# Single swaps in a minibinder against ribosomal silencing factor RsfS

The target is ribosomal silencing factor RsfS from a Hydrogenedentes bacterium.

Target sequence: MLRIGTIAADYKAIDLRAYDVRDLTLIADSFVICSAASEPQFKAIANGIRDRMKKAGVRLLRSEGEPRGGWRVLDYGIVIVHIFREEARAFYDLDGLWGDAPAIDLGSSEKPER

Starting binder sequence: PPETKAERRARLRREIRESGPKSVLYRLHMRLLRKLIAKNGGKGKISKELKREFHAELAEIEEAVAAAA

Predicted starting complex, target first:
Amino acid sequence: MLRIGTIAADYKAIDLRAYDVRDLTLIADSFVICSAASEPQFKAIANGIRDRMKKAGVRLLRSEGEPRGGWRVLDYGIVIVHIFREEARAFYDLDGLWGDAPAIDLGSSEKPER
Amino acid sequence: PPETKAERRARLRREIRESGPKSVLYRLHMRLLRKLIAKNGGKGKISKELKREFHAELAEIEEAVAAAA
């Protein structure tokens, strides 16, 4: 989960959020949701995650969506990644749908230093 | 015609044997999500009613898959 968040951030994903959905569904432990400002960035985020997760030995179980549809799903089992073009994200409103789930802080490093 | 409960259980058992229960849950979850989005019609925030309906339907689907596994 943190690895996917780091990769998405490295590819400049916009409004990168994660939700702990263990109390709401059996399909995954968390959902990672992010946006892209352009079609090239949309493809770069999706491909970047797939490539770096493959190199880390984590198999992609399923992928859905078309880049032209503005929504891509990468299913890694315990984490499901939703990548949107910006306008598509508002249309689908997964942030609203899963908003009762605890948010996972992807922007924090580790514990605060002393 | 709509599927009976027995027909659904048999279909789910077959699909689970072919692809595993997690793959079946994924497909059903995505189908349900697409159905919700079509109902919402791009209005931005999902209403409390649609959200409640989605989560109730999801729980039923997850129970059905567990029973068929």

All structures and outcomes here come from computational prediction, and none has been tested experimentally.

## 1. p.Leu25Glu

Binder Leu25, in helix 2, grazes target Leu26 and Ile27. Replacing it with glutamate is predicted to be damaging, and the starting design remains the baseline. The complex can no longer be modelled reliably, perhaps because a charge is poorly suited to these nonpolar neighbours.

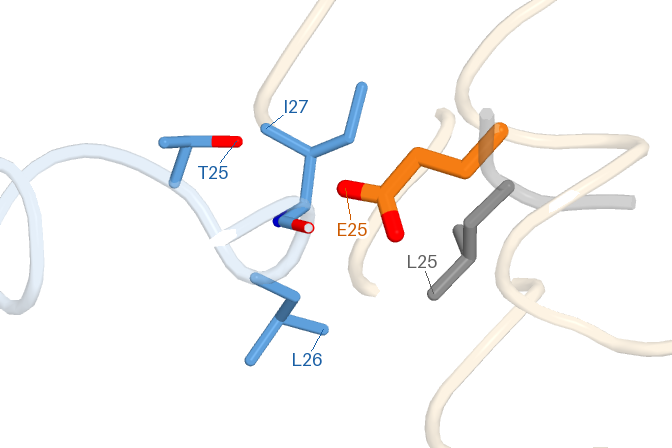
The p.Leu25Glu swap near target Thr25, Leu26 and Ile27, with the old side chain gray, the new one orange and target residues blue. Only one of the repeated predictions is pictured each time, with dashes for its possible hydrogen bonds; the text follows the consensus of the predictions, so the two can differ.

## 2. p.Tyr26Gln

Binder Tyr26, in helix 2, lies against target Ile27, Arg62, Glu64, Val73 and Ile80. With glutamine here, the design ranks worse. No dependable binding arrangement emerges, suggesting that a flexible polar chain cannot replace the broad ring on this largely strand-built surface.

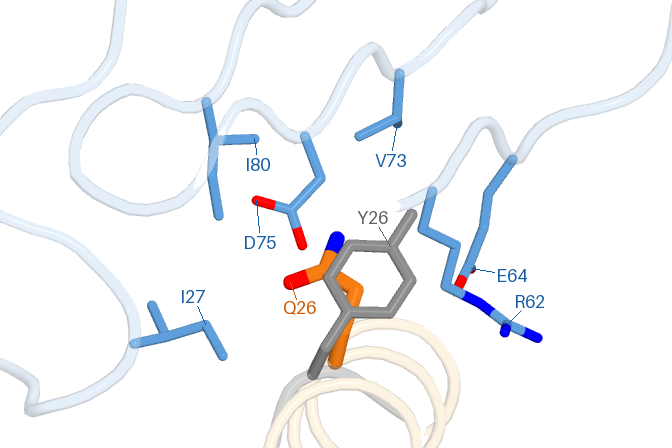
The p.Tyr26Gln swap with target Ile27, Arg62, Glu64, Val73 and Ile80.

## 3. p.Arg27His

Binder Arg27, in helix 2, makes no consistent contact with the target. Histidine is predicted to be tolerated, leaving the baseline unchanged. It just brushes target Arg62, while binder Lys22 gains a hydrogen bond to the backbone of target Ile27. Position 27 seems peripheral.

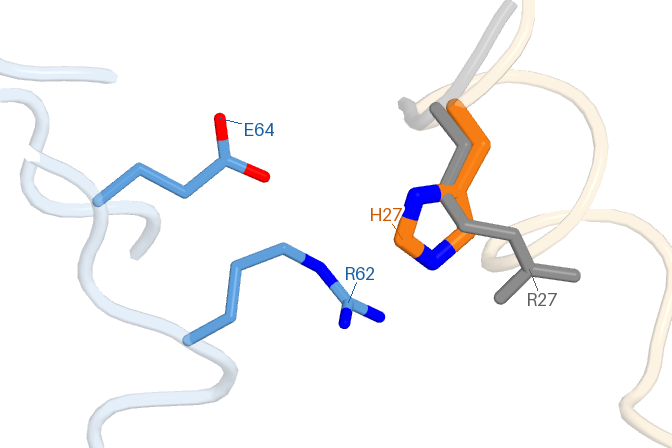
The p.Arg27His swap near target Arg62 and Glu64.

## 4. p.Leu33Glu

In helix 2, binder Leu33 rests on target Trp71 and Leu94. The glutamate design comes out behind in the prediction. Its placement on the target is uncertain, plausibly because burying a carboxylate against hydrophobic residues strips away water without supplying a compensating partner.

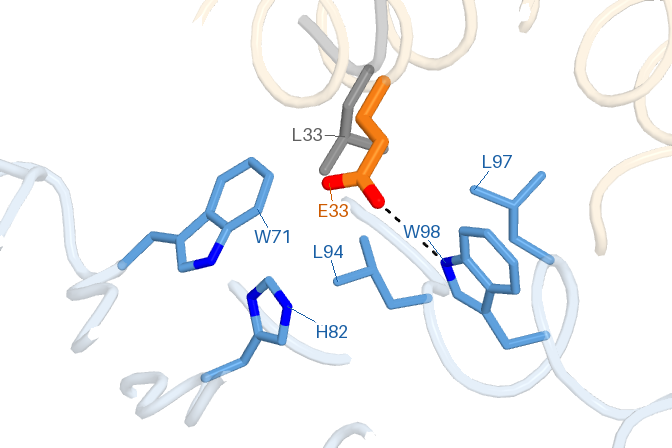
The p.Leu33Glu swap among target Trp71, Leu94, Leu97 and Trp98.

## 5. p.Ile46Phe

Binder loop residue Ile46 touches target Asp93 and Leu97 and forms a backbone hydrogen bond to Asp93. Phenylalanine ranks about level and is not retained. It preserves these interactions and adds target Tyr92, while binder Leu58 meets target Trp98. The backbone bond needs no particular side chain, which may explain the tolerance.

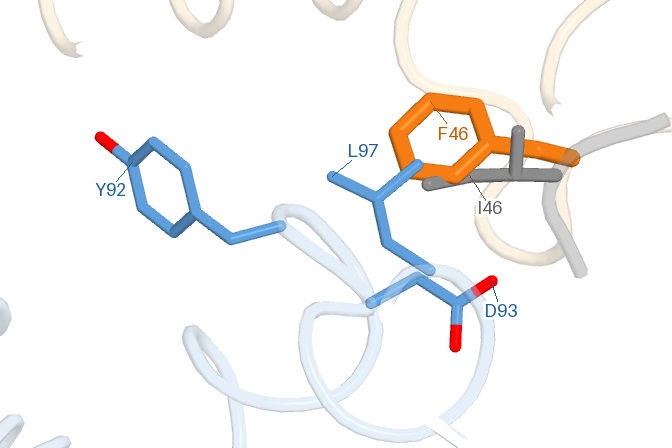
The p.Ile46Phe swap with target Tyr92, Asp93 and Leu97.

## 6. p.Arg34His

Binder Arg34, in helix 2, forms a salt bridge with target Glu64. The histidine design is predicted to perform much like the baseline, which stands. The bridge gives way to packing against target Trp71, so either the new contact compensates or the bridge contributes little.

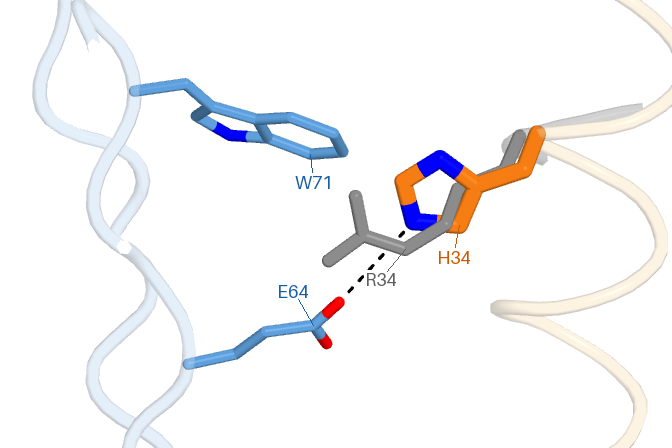
The p.Arg34His swap beside target Glu64 and Trp71.

## 7. p.Lys22Arg

Binder Lys22, in helix 2, only skims target Ile27 and Gly77. The arginine design is expected to be a much stronger binder and becomes the baseline.

Arg22 packs against both target residues, hydrogen-bonds to their backbones and forms a salt bridge with target Asp75. Binder Leu25 also settles onto target Leu26, while binder Tyr26 loses target Val73. Arginine's flat guanidinium group can donate hydrogen bonds in several directions over a wider span than lysine's amine. This probably outweighs any repulsion from nearby target Arg62.

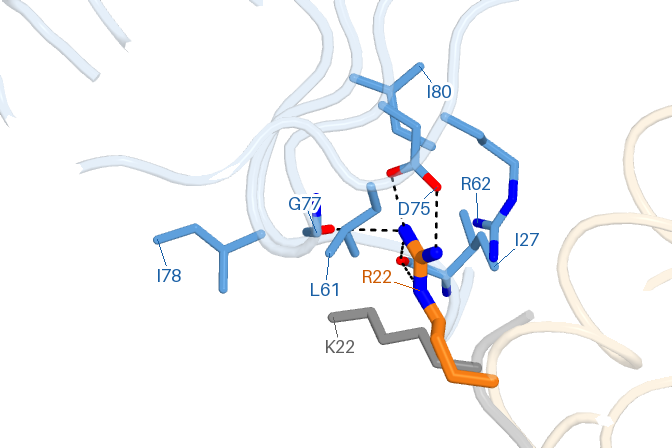
The p.Lys22Arg swap with target Ile27, Arg62, Asp75 and Gly77.

## 8. p.Gly44Tyr

Gly44, in a binder loop, makes only glancing contact with target Asp93. Tyrosine is predicted to be neutral and is not carried forward. Its ring reaches target Ala90 and Phe91, but extra packing at this apparent edge of the interface seems to add little.

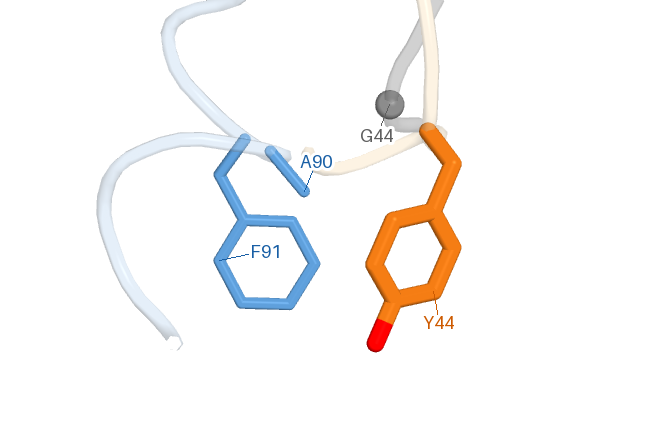
The p.Gly44Tyr swap near target Ala90 and Phe91.

## 9. p.Lys51Leu

From helix 3, binder Lys51 hydrogen-bonds to the backbone of target Gly96, lies against Leu97 and pairs with the charge of Asp100. Leucine ranks worse. Only the Leu97 contact survives, so the loss of the amine and both its polar interactions is the likely cause.

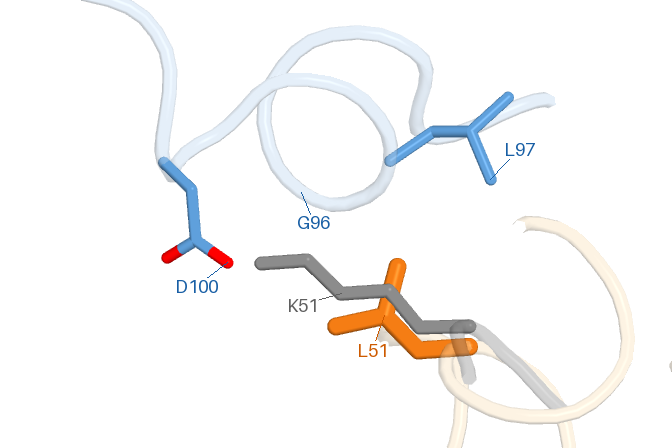
The p.Lys51Leu swap with target Gly96, Leu97 and Asp100.

## 10. p.His55Phe

Binder His55, in helix 3, hydrogen-bonds to the backbone of target Leu97 and leans on Trp98. Phenylalanine comes out ahead in the prediction and joins Arg22 in the baseline. The hydrogen bond disappears, but the ring now packs against target Leu24, Leu97 and Trp98. Covering this hydrophobic patch is apparently worth more than the polar contact.

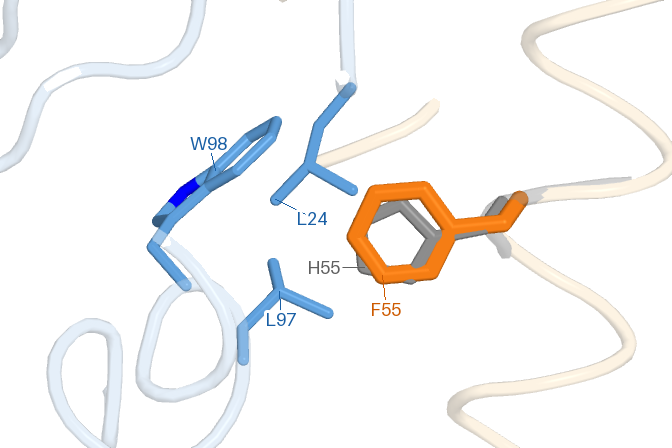
The p.His55Phe swap with target Leu24, Leu97 and Trp98.

## 11. p.Tyr26Phe

In the current baseline, binder Tyr26 contacts target Ile27, Arg62, Glu64, Asp75 and Ile80, and hydrogen-bonds to Glu64. Phenylalanine is predicted to be tolerated, though tyrosine stays. The ring keeps its packing, while the hydrogen bond goes and binder His29 loses target Ile27. Together with the glutamine result, this suggests that the ring matters more than the hydroxyl.

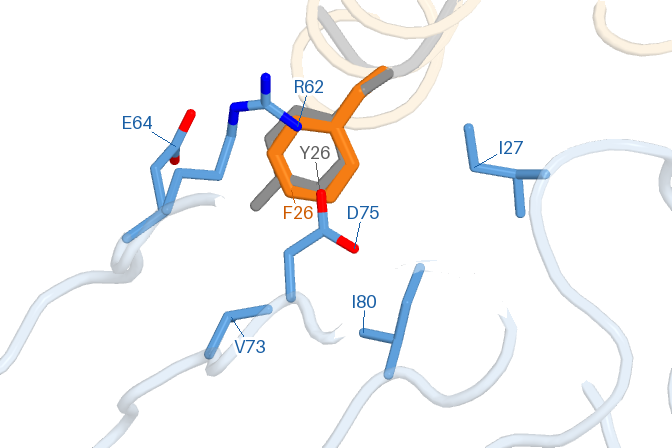
The p.Tyr26Phe swap with target Ile27, Arg62, Glu64, Asp75 and Ile80.

## 12. p.Leu33Ser

Serine replaces binder Leu33, which sits against target Trp71 and Leu94. The result is expected to be a weaker binder. Ser33 has no lasting contact with the target. Since a small neutral residue and a charged one both fall behind, the site probably requires nonpolar bulk.

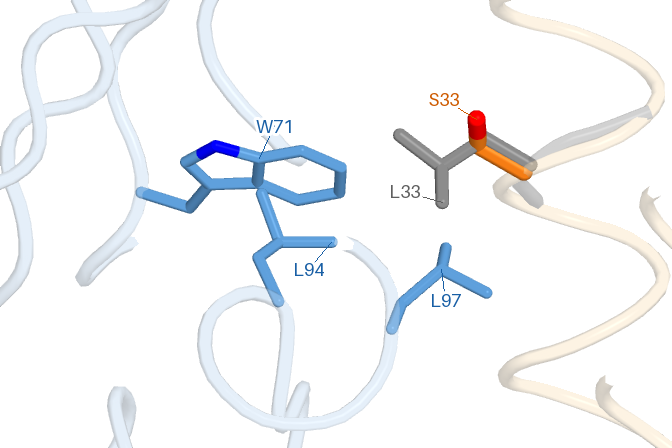
The p.Leu33Ser swap near target Trp71, Leu94 and Leu97.

## 13. p.Leu25Tyr

Binder Leu25 now packs against target Leu26 and Ile27. The tyrosine design ranks worse than the baseline. It keeps Leu26 but loses Ile27. Considered alongside the glutamate swap, this points to a preference for a compact aliphatic side chain against this target loop.

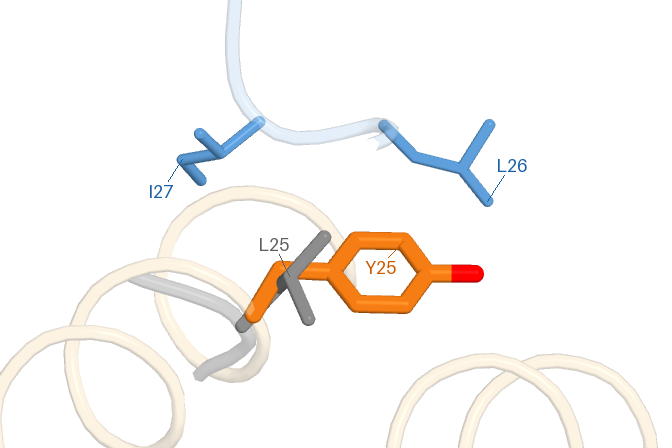
The p.Leu25Tyr swap beside target Leu26 and Ile27.

## 14. p.Glu62Asp

Binder Glu62, in helix 3, packs against target Thr25 and Leu26, hydrogen-bonding to Thr25 and to the Leu26 backbone. Shortening it to aspartate is predicted to be damaging. Asp62 retains the Leu26 interactions but loses Thr25, although binder Ile46 and Leu58 pick up target Leu97 and Trp98, respectively. The charge is unchanged, so reach is probably what counts.

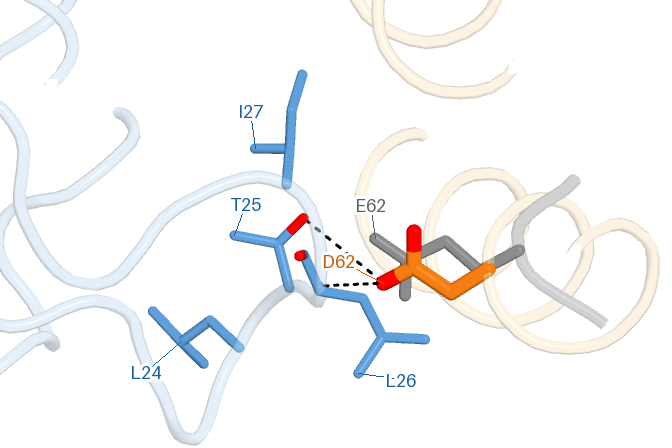
The p.Glu62Asp swap with target Leu24, Thr25, Leu26 and Ile27.

## 15. p.Ile37Trp

Binder Ile37, in helix 2, nestles against target Phe91 and Tyr92. Tryptophan comes out behind in the prediction. It contacts target Trp71, Tyr92 and Leu94 and hydrogen-bonds to the Tyr92 backbone, but leaves Phe91. Binder Leu33 meanwhile loses Trp71 and Leu94, suggesting that the large indole takes over its neighbour's site and disturbs the fit.

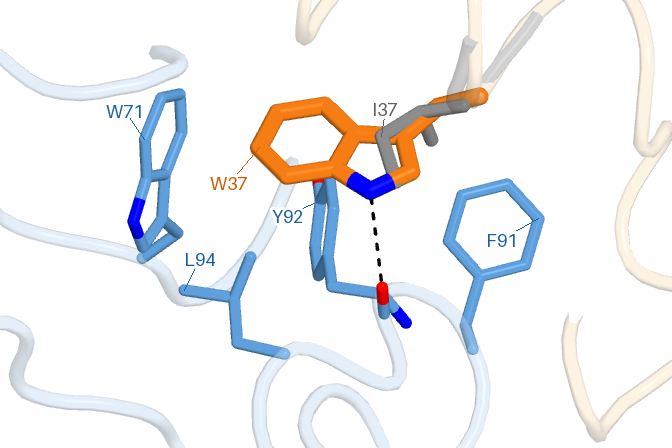
The p.Ile37Trp swap among target Trp71, Phe91, Tyr92 and Leu94.

## 16. p.Leu58Glu

In helix 3, binder Leu58 touches target Thr25. With glutamate, the design is expected to be a weaker binder. Glu58 keeps the contact and adds a hydrogen bond to Thr25, so the contacts alone do not explain the decline. One possibility is the cost of placing a charge near target Leu24, Leu26 and Trp98.

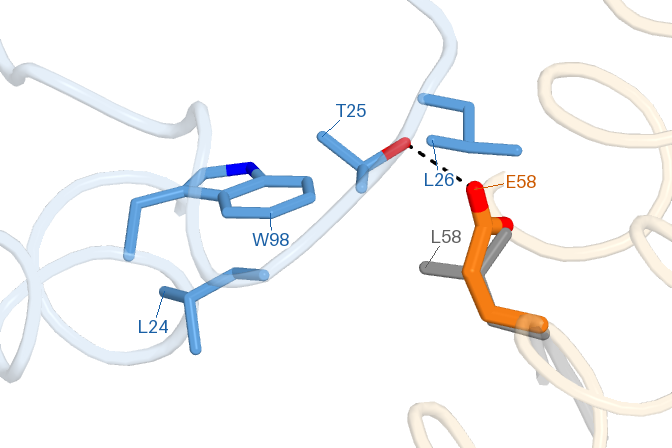
The p.Leu58Glu swap near target Leu24, Thr25, Leu26 and Trp98.

## 17. p.Phe54Val

Binder Phe54, in helix 3, lies across target Leu97 and Trp98. Valine ranks far worse. It reaches only Leu97, and the packing of binder Ile46 shifts from target Asp93 to Gly96 and Leu97. The smaller side chain likely leaves a gap beside Trp98, and its branching may also suit the helix less well.

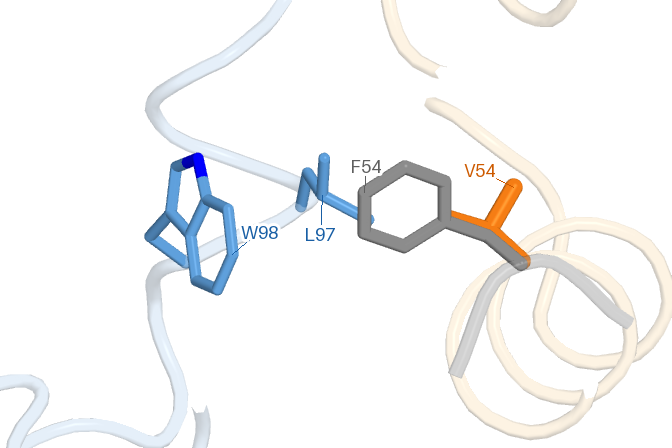
The p.Phe54Val swap with target Leu97 and Trp98.

## 18. p.Met30Val

Binder Met30, in helix 2, rests against target Trp71. The valine swap is predicted to be severely damaging. Val30 makes no sustained target contact, and target Glu64 loses both its hydrogen bond with binder Tyr26 and its salt bridge with binder Arg34. Methionine's long, flexible chain appears to seat this stretch of helix, supporting the polar interactions on either side.

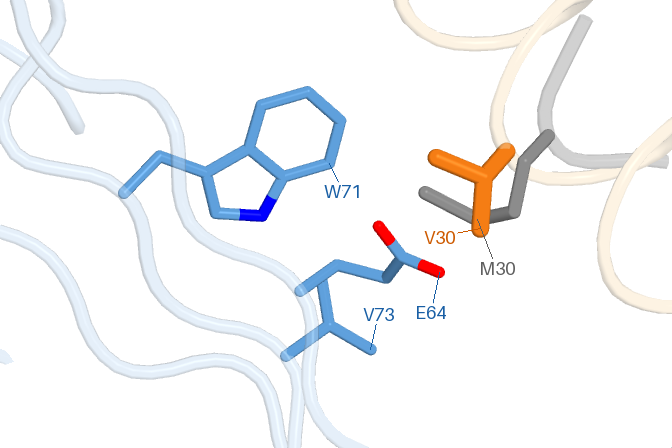
The p.Met30Val swap near target Glu64, Trp71 and Val73.

## 19. p.His29Tyr

Binder His29, in helix 2, contacts target Ile27 and Trp98. Tyrosine leaves the ranking essentially unchanged and is not adopted. It keeps both contacts, while binder Met30 gains target Glu64 and binder Arg34 loses a salt bridge to target Glu66. Either ring seems adequate here.

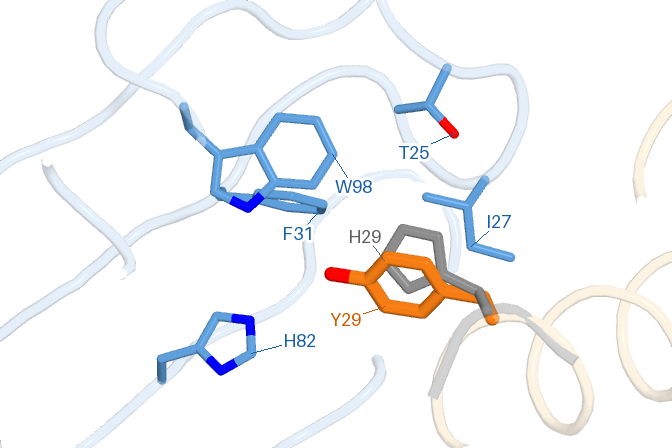
The p.His29Tyr swap with target Ile27, Phe31, His82 and Trp98.

## The final design

The best design is p.Lys22Arg + p.His55Phe. It ranks far better than the starting design, and its interface is modelled with confidence.

Final binder sequence: PPETKAERRARLRREIRESGPRSVLYRLHMRLLRKLIAKNGGKGKISKELKREFFAELAEIEEAVAAAA

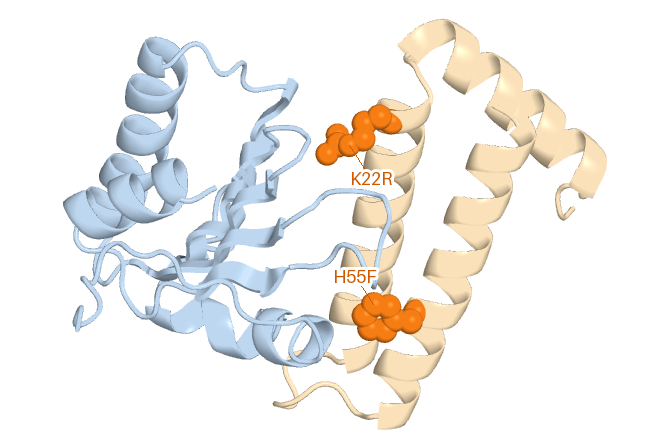
The final complex, with the target pale blue, the binder pale orange and the side chains of p.Lys22Arg + p.His55Phe as orange spheres.

## What the target favors

The predictions favor close hydrophobic packing from binder helices 2 and 3. In helix 2, that means a long chain at Met30 against target Trp71, nonpolar bulk at Leu33 against target Trp71 and Leu94, and a moderately sized Ile37 beside target Phe91 and Tyr92. An aromatic ring at binder position 26 and leucine at 25 cover the region around target Ile27. In helix 3, phenylalanines at 54 and 55 suit target Leu97 and Trp98, with leucine preferred over glutamate at 58.

The favored polar residues have the reach to engage several partners, including the target backbone. Binder Arg22 meets target Ile27, Gly77 and Asp75; binder Lys51 meets target Gly96 and Asp100; and binder Glu62 meets target Thr25 and Leu26. Binder positions 27, 29, 34, 44 and 46 each accept the one alternative tried, without predicted benefit.

The predictions argue against acidic residues at binder positions 25, 33 and 58, shorter side chains at 30, 33, 54 and 62, bulky rings at 25 and 37, and removal of the ring at 26 or the amine at 51. An added contact or hydrogen bond does not by itself improve the ranking, particularly when it displaces existing packing.